The target is a bacterial HicB family protein.

Target sequence: MKGLTYLAILEPSGEKSYSLRFPDMPGCYSDGKDLEDALKNAKDALELHYYGIVKDGEEVPESTGTVSQEEAEGCLVCPVTIYPDVVMEKYNNKKIKTNCTLPAWLKEIAENNHINYSQVLESAIKQKLGLNQ

Starting minibinder: MPLSEKERERVMRELAKEIIRRVREKLRKKGRDEKVAVSIKDFEKVGDEYRFEAIILTSKGDRIFEVKSKGNEVELEEEDI

In silico complex, binder last:
């Protein structure tokens, strides 16, 4: 599994908070209420931005692995690694809420047998469409 | 004169900060304290207005917004996806 690493610039924006961006990934932004939150959000933001680039059929910007002294001044510079295969699986398999109804007799039986509605629905749709389980 | 690459990056950063601020205000009014991430591909300046699309990720999922900015104002329209 090959990772891609981009440097995040965390700029203090309040007493404990940070604004964040990636010099080599323009357009990717977030913030955090403290350092731990900002680092977690930086990974999520990079994954989102990466997914968007790939879904639009665009080339992923190359990471230079460097940040100028001027850009880094007063900031934290933190490497953030994402794994393309994991990112694509995460966003392509994201569960989206769907409302449905069942006849009352069927719902009662299903619950008594501890049926997982989401799993059954997904499997049935895949089978109807001829997709692999 | 068109904006340089450095100036365009600065504008995107400022737009993103404002988007995050406004999204957090809307979420706070709904009693939601969530992470916010913004993905902007590019923007077009038309007069004193910026026009662009932003993908906004919150703890509940990603949402796509058509965003317009005029002066210091950022207009967000939430769409269900």
């Amino acid at each position: 599994m090959k990772g891609l690493t981009y440097l995040a610039i965390l700029e203090p924006s309040g007493e404990k908070s940070y604004s964040l961006r990636f010099p080599d990934m323009p357009g990717c932004y977030s913030d955090g209420k403290d350092l731990e939150d900002a680092l977690k959000n930086a990974k999520d933001a990079l994954e989102l931005h990466y997914y968007g680039i790939v879904k639009d059929g665009e080339e992923v910007p190359e990471s230079t692995g460097t940040v100028s002294q001027e850009e880094a001044e007063g900031c934290l510079v933190c490497p953030v690694t994402i794994y393309p295969d994991v990112v694509m699986e995460k966003y392509n398999n994201k569960k989206i809420k769907t409302n449905c109804t069942l006849p009352a007799w069927l719902k009662e039986i299903a619950e008594n047998n501890h049926i997982n509605y989401s799993q059954v629905l997904e499997s049935a749709i895949k089978q109807k469409l001829g997709l692999n389980q | 004169m068109p904006l340089s690459e450095k100036e365009r990056e600065r504008v995107m950063r400022e737009l993103a900060k404002e988007i995050i601020r406004r999204v957090r205000e809307k979420l706070r009014k709904k009693g939601r304290d969530e992470k916010v991430a913004v993905s902007i591909k590019d923007f077009e300046k038309v007069g004193d207005e910026y026009r662009f699309e932003a993908i906004i990720l919150t703890s509940k999922g990603d949402r796509i917004f058509e965003v317009k900015s005029k002066g210091n104002e950022v207009e967000l329209e939430e769409e269900d996806i």

All structures and binding changes here are a computational model's predictions, not experimental observations.

The first step is K6N/K35R/S39N. Binder K6 grazes target E70, K35 salt-bridges target D44, and S39 hydrogen-bonds to target H49. Per the model, these swaps probably lower affinity, so the starting sequence remains the working design. N6 has no lasting contact, while R35 and N39 keep the old bonds and R35 also meets target N41. The contacts don't explain the drop.

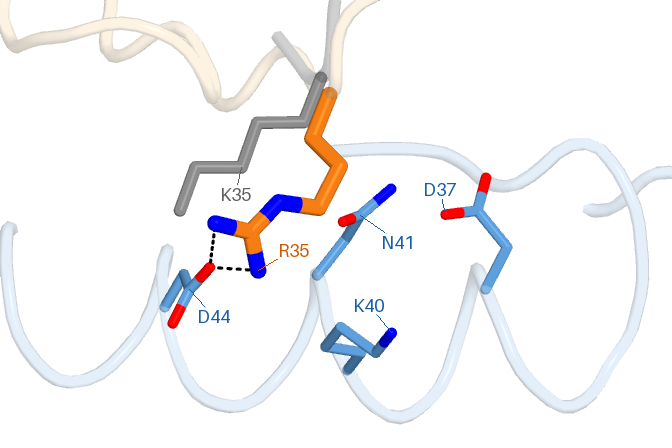
K35R near target K40, N41 and D44, with the old side chain gray, the new one orange and target residues blue. These views use one predicted model apiece and draw its polar contacts as dashes; only those that persist from model to model count as bonds in the text.

Next is I40P, in the binder's first strand, where I40 pairs its backbone with target G27. Introducing it sharply decreases predicted affinity, and it is dropped. The model cannot place this binder reliably. Proline lacks an amide hydrogen and fits strands poorly, so it probably breaks the pairing.

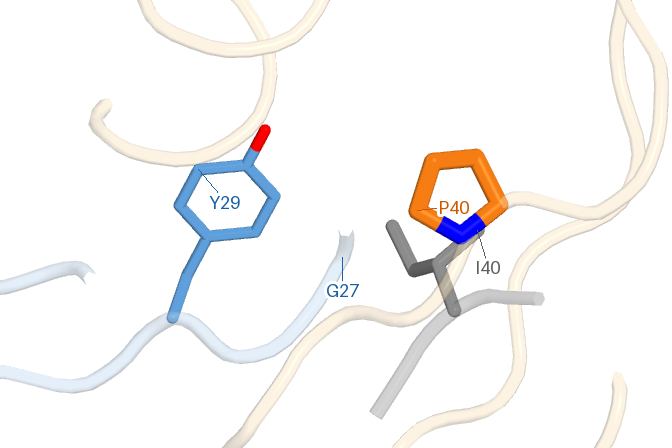
I40P beside target G27 and Y29.

A37L changes an alanine on the same strand that touches target A45. In the model it appears to enhance binding greatly, and it joins the working design. Leucine reaches N41, D44, A45 and L48 along a target helix, probably covering surface that alanine leaves open.

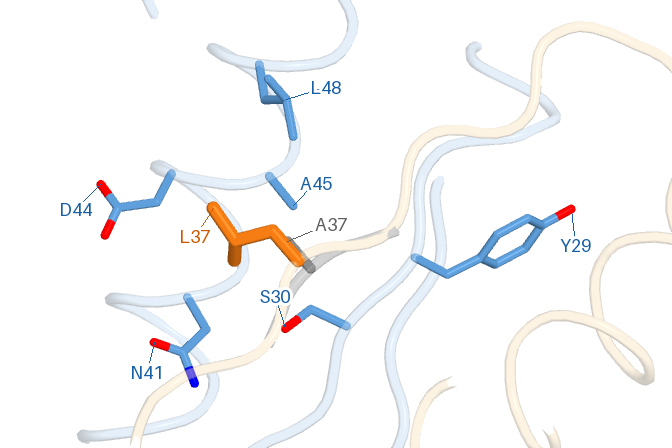
A37L with target N41, D44, A45 and L48.

Then comes K41R/L57K. Binder K41 bonds to the backbone of target G52 and salt-bridges D56, while binder L57 skims target L48, Y91 and K94. The predicted outcome for binding is an improvement, and both swaps are kept. R41 lies against target G52 and I53 and bridges both D56 and E58, and K57 rests on target L48. Arginine's broad charged group may suit the acidic pair, though neither swap is tested alone.

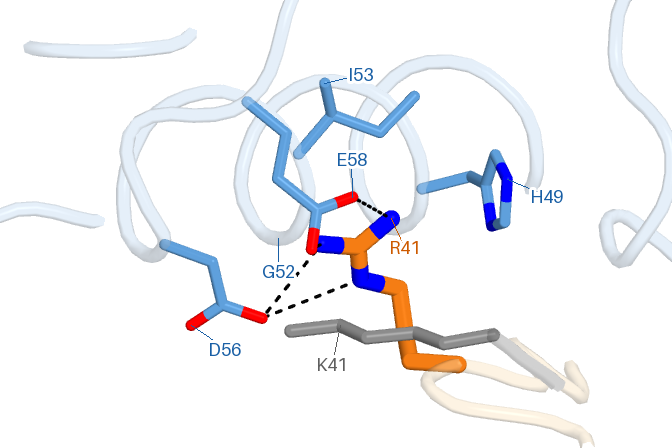
K41R with target G52, I53, D56 and E58.

V38T/R41K alters a valine backbone-paired with target Y29 and the arginine bridging target D56 and E58. The computed effect on binding is strongly negative, so neither stays. T38 keeps the pairing and leans on Y29, while K41 retains only the D56 bridge. Losing arginine's reach could be responsible, as could putting a polar group beside the aromatic ring.

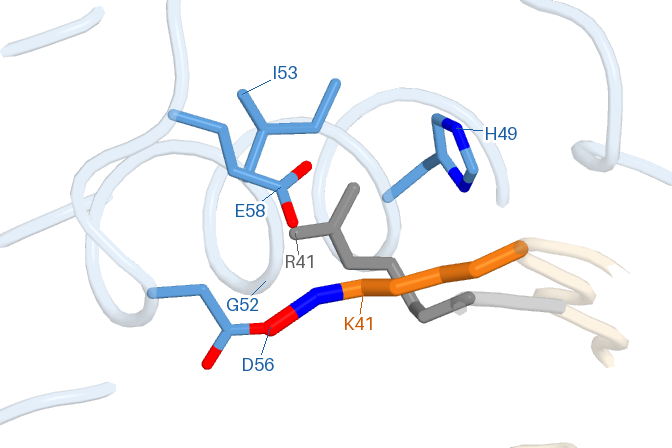
R41K with target G52, I53, D56 and E58.

In R13K/L37A, the binder's helical R13 starts against target R21 and Y29, and L37 against the target helix. Per the model, the pair probably lowers affinity a great deal, and it is discarded. K13 keeps those neighbors and adds a salt bridge to target E11, but A37 touches only A45. Since this reverses the earlier large gain, alanine is the likely cause.

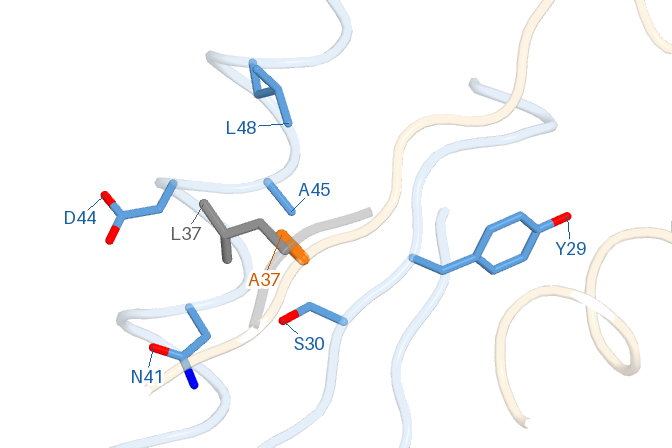
L37A with target N41, D44, A45 and L48.

L37K/D62Q replaces that same leucine, plus a fourth-strand aspartate with no stable target partner. Introducing the pair decreases predicted affinity, so the working design stands. K37 bonds to target N41 and D44 but misses L48, binder K35 loses its D44 bridge, and Q62 meets target Y91. The new lysine may simply compete with K35 while giving up nonpolar contact.

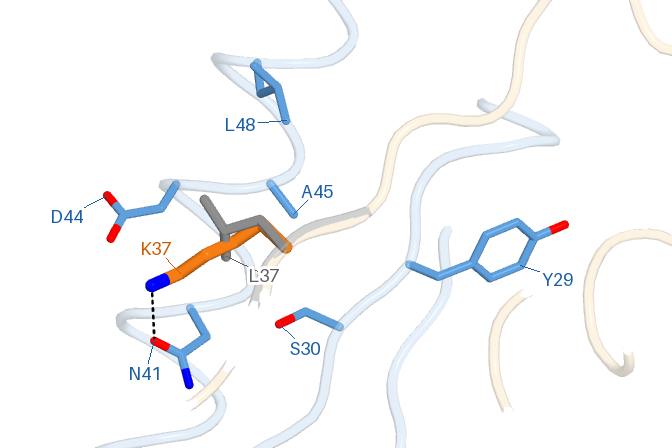
L37K with target N41, D44, A45 and L48.

E25D/R32L/D62L changes three binder residues that make no consistent contact with the target. As modeled, it appears to enhance binding, and all three are carried forward. Only L62 engages, settling against target L48 and Y91, while binder L37 gives up L48. Leucine plausibly suits these hydrophobic neighbors better than aspartate, but the other swaps may contribute indirectly.

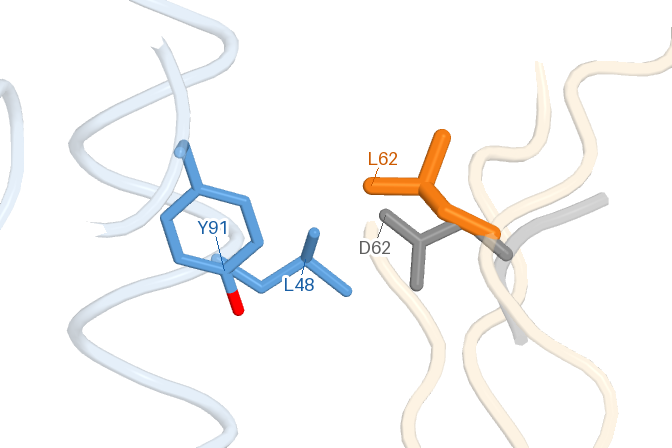
D62L with target L48 and Y91.

The next change is F65Y, at a fourth-strand position out of regular contact with the target. The predicted outcome for binding is essentially no change, and F65 stays. Tyrosine finds no partner either, so its hydroxyl presumably adds nothing.

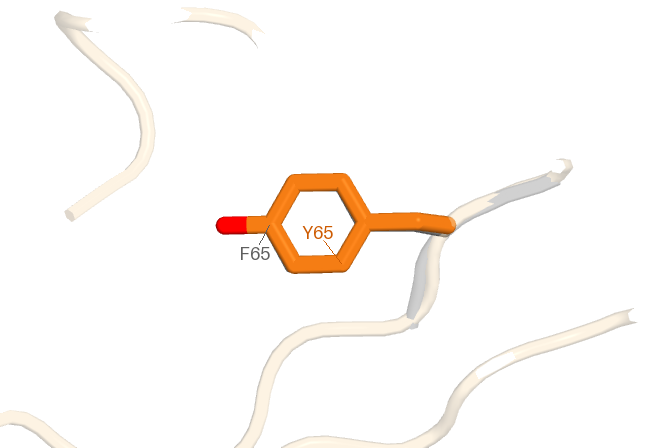
F65Y, with no target residue close enough to draw.

E53Q/L62M involves binder E53, near the similarly charged target D56, and L62, against target L48 and Y91. The computed effect on binding is about neutral, and the pair is not kept. Q53 removes the charge conflict, while M62 holds L48 but loses Y91. The effects may cancel, or both may be small.

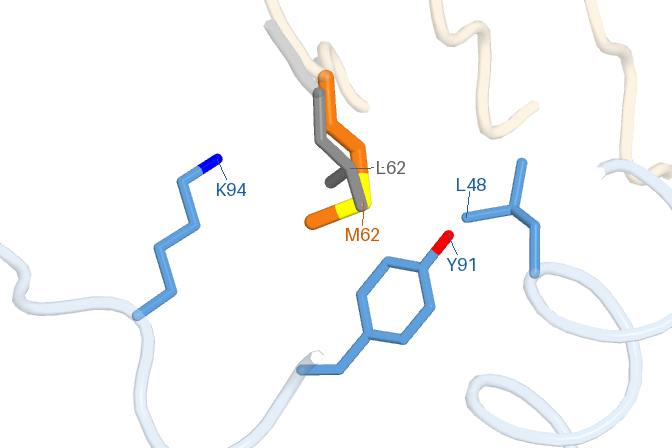
L62M with target L48, Y91 and K94.

In V23K/V38L/I55L, binder V23 is off the interface, V38 pairs with target Y29, and I55 touches target L48. Per the model, this probably leaves affinity about the same, so the working design holds. K23 stays unengaged, L38 keeps the pairing and nestles against Y29, and L55 still meets L48. Both interface sites seem to tolerate a similar hydrophobic residue, although binder E9 loses its hydrogen bonds to Y29.

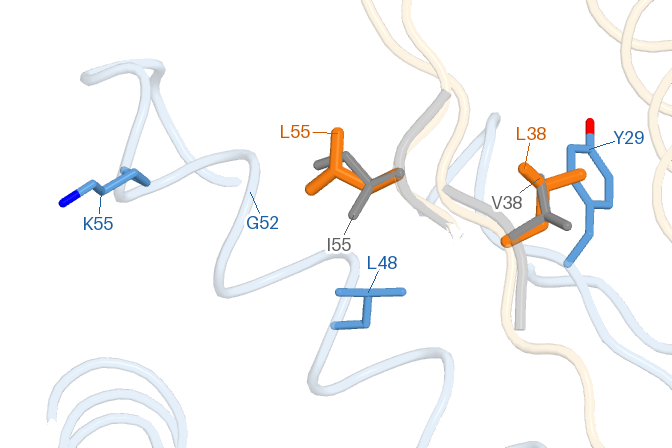
V38L and I55L with target Y29, L48, G52 and K55.

K35R/L37I/K57E follows. Binder K35 bridges target D44, L37 covers target N41, D44 and A45, and K57 now hydrogen-bonds to target Y91 near K90. Introducing the trio leaves predicted affinity roughly unchanged, and it is set aside. R35 keeps the bridge but approaches the positive target K40, I37 trades N41 for L48, and E57 keeps the Y91 bond while bridging target K94. Preserving the main interactions may explain the tie.

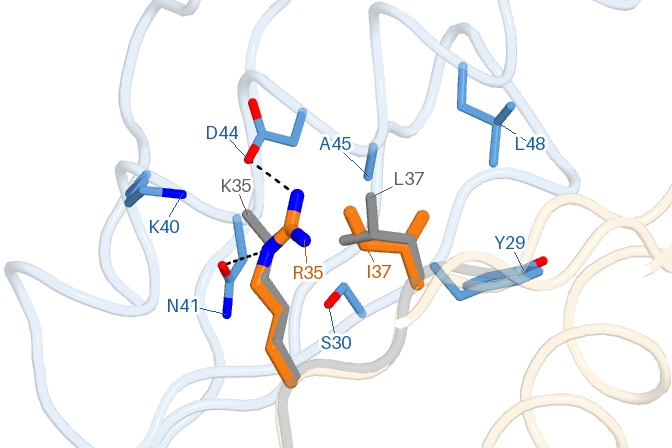
L37I and K35R with target K40, N41, D44, A45 and L48.

E9K/L37M replaces a helical glutamate bonded to target R21 and Y29, along with the leucine on the target helix. In the model it appears to impair binding, and it is rejected. M37 keeps leucine's neighbors, but K9 shifts to target P23 and P26, and binder K35 loses its D44 bridge. Reversing the charge near R21 is a plausible cause, though methionine may share the blame.

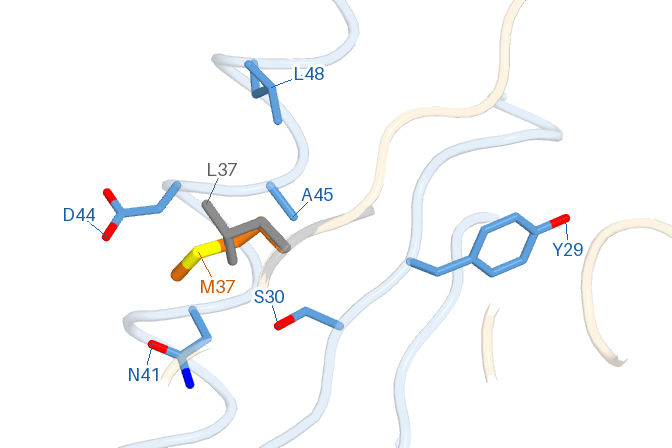
L37M with target N41, D44, A45 and L48.

E5A/V38L/I55L revisits the binder residues at target Y29 and L48, together with E5, which has no regular partner. The predicted outcome for binding is no real change, so nothing is adopted. A5 remains free, and the leucines meet Y29 and L48 as before. Added contact with Y29 may again be offset by the loss of binder E9's hydrogen bonds.

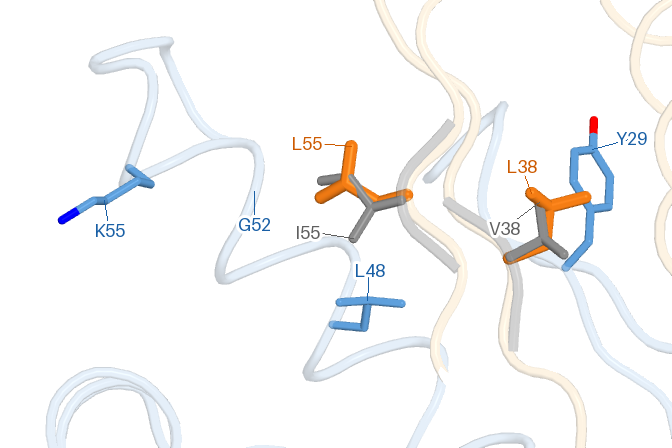
V38L and I55L near target Y29 and L48.

In I64R/D80P, binder I64 only brushes target K55, and loop residue D80 has no lasting contact. The computed effect on binding is positive, and both enter the working design. Neither new residue engages the target steadily. Binder R41 gains a bond to the backbone of target G52, but binder L62 leaves target L48, so the contacts offer no clear explanation.

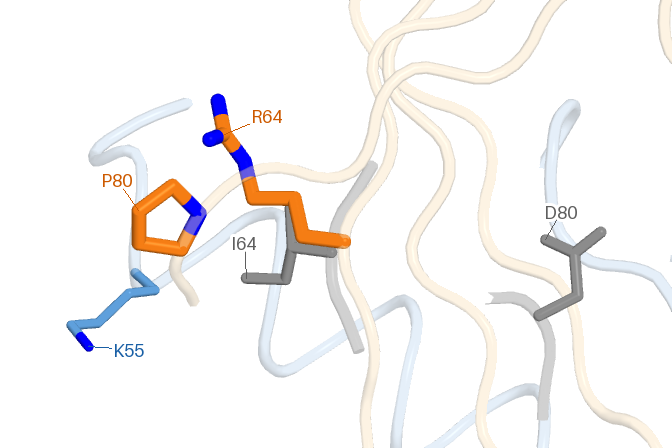
I64R and D80P with target K55.

E9A/K57H replaces the binder residues hydrogen-bonded to target Y29 and Y91, respectively. Per the model, it probably lowers affinity, and it is dropped. A9 only grazes Y29, and H57 skims target L48 and Y91. The lost hydrogen bonds are a likely reason, though the two swaps cannot be separated.

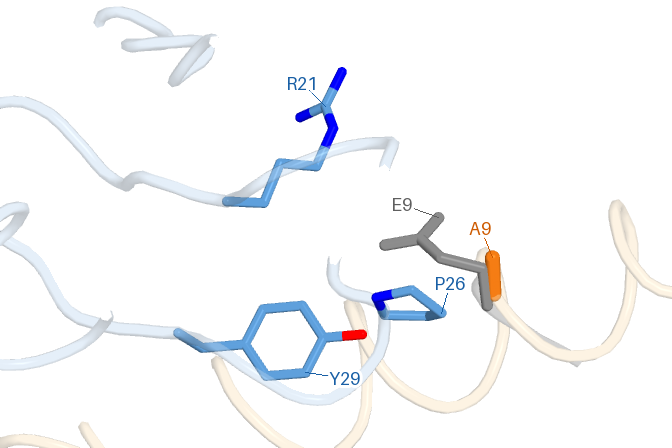
E9A with target R21, P26 and Y29.

The best design overall carries E25D/R32L/A37L/K41R/L57K/D62L/I64R/D80P. It is predicted to bind far better than the start, with a confidently modeled interface.

Final sequence: MPLSEKERERVMRELAKEIIRRVRDKLRKKGLDEKVLVSIRDFEKVGDEYRFEAIIKTSKGLRRFEVKSKGNEVELEEEPI

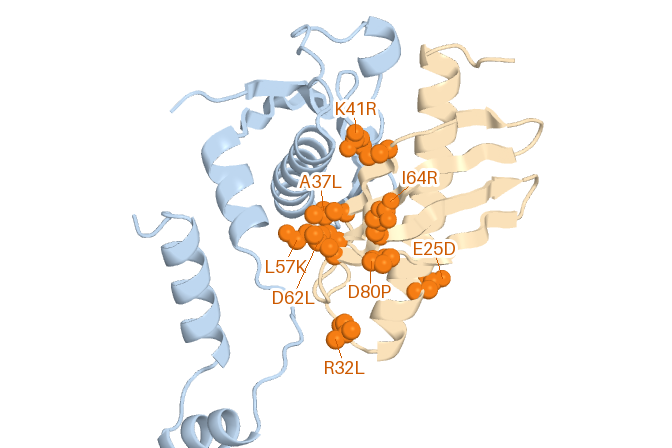
The final complex, with the target pale blue, the binder pale orange and side chains that differ from the start as orange spheres.

The predictions favor a binder strand that pairs with target Y29 and G27 through positions 38 and 40, with valine or leucine at 38. The clearest gain is leucine at binder position 37, against the target helix around A45, and isoleucine seems tolerated there. Combined swaps also support arginine at 41 for target D56 and E58, a hydrophobic residue at 62 near target L48 and Y91, glutamate at 9 for target Y29, and lysine or glutamate at 57 to hydrogen-bond with Y91. The better designs also keep binder K35 bridged to target D44 and an aliphatic residue at 55 on target L48.

On the binder, the predictions argue most clearly against proline at 40 and alanine at 37. With less certainty, they disfavor lysine or methionine at 37, threonine at 38, and giving up the glutamate at 9.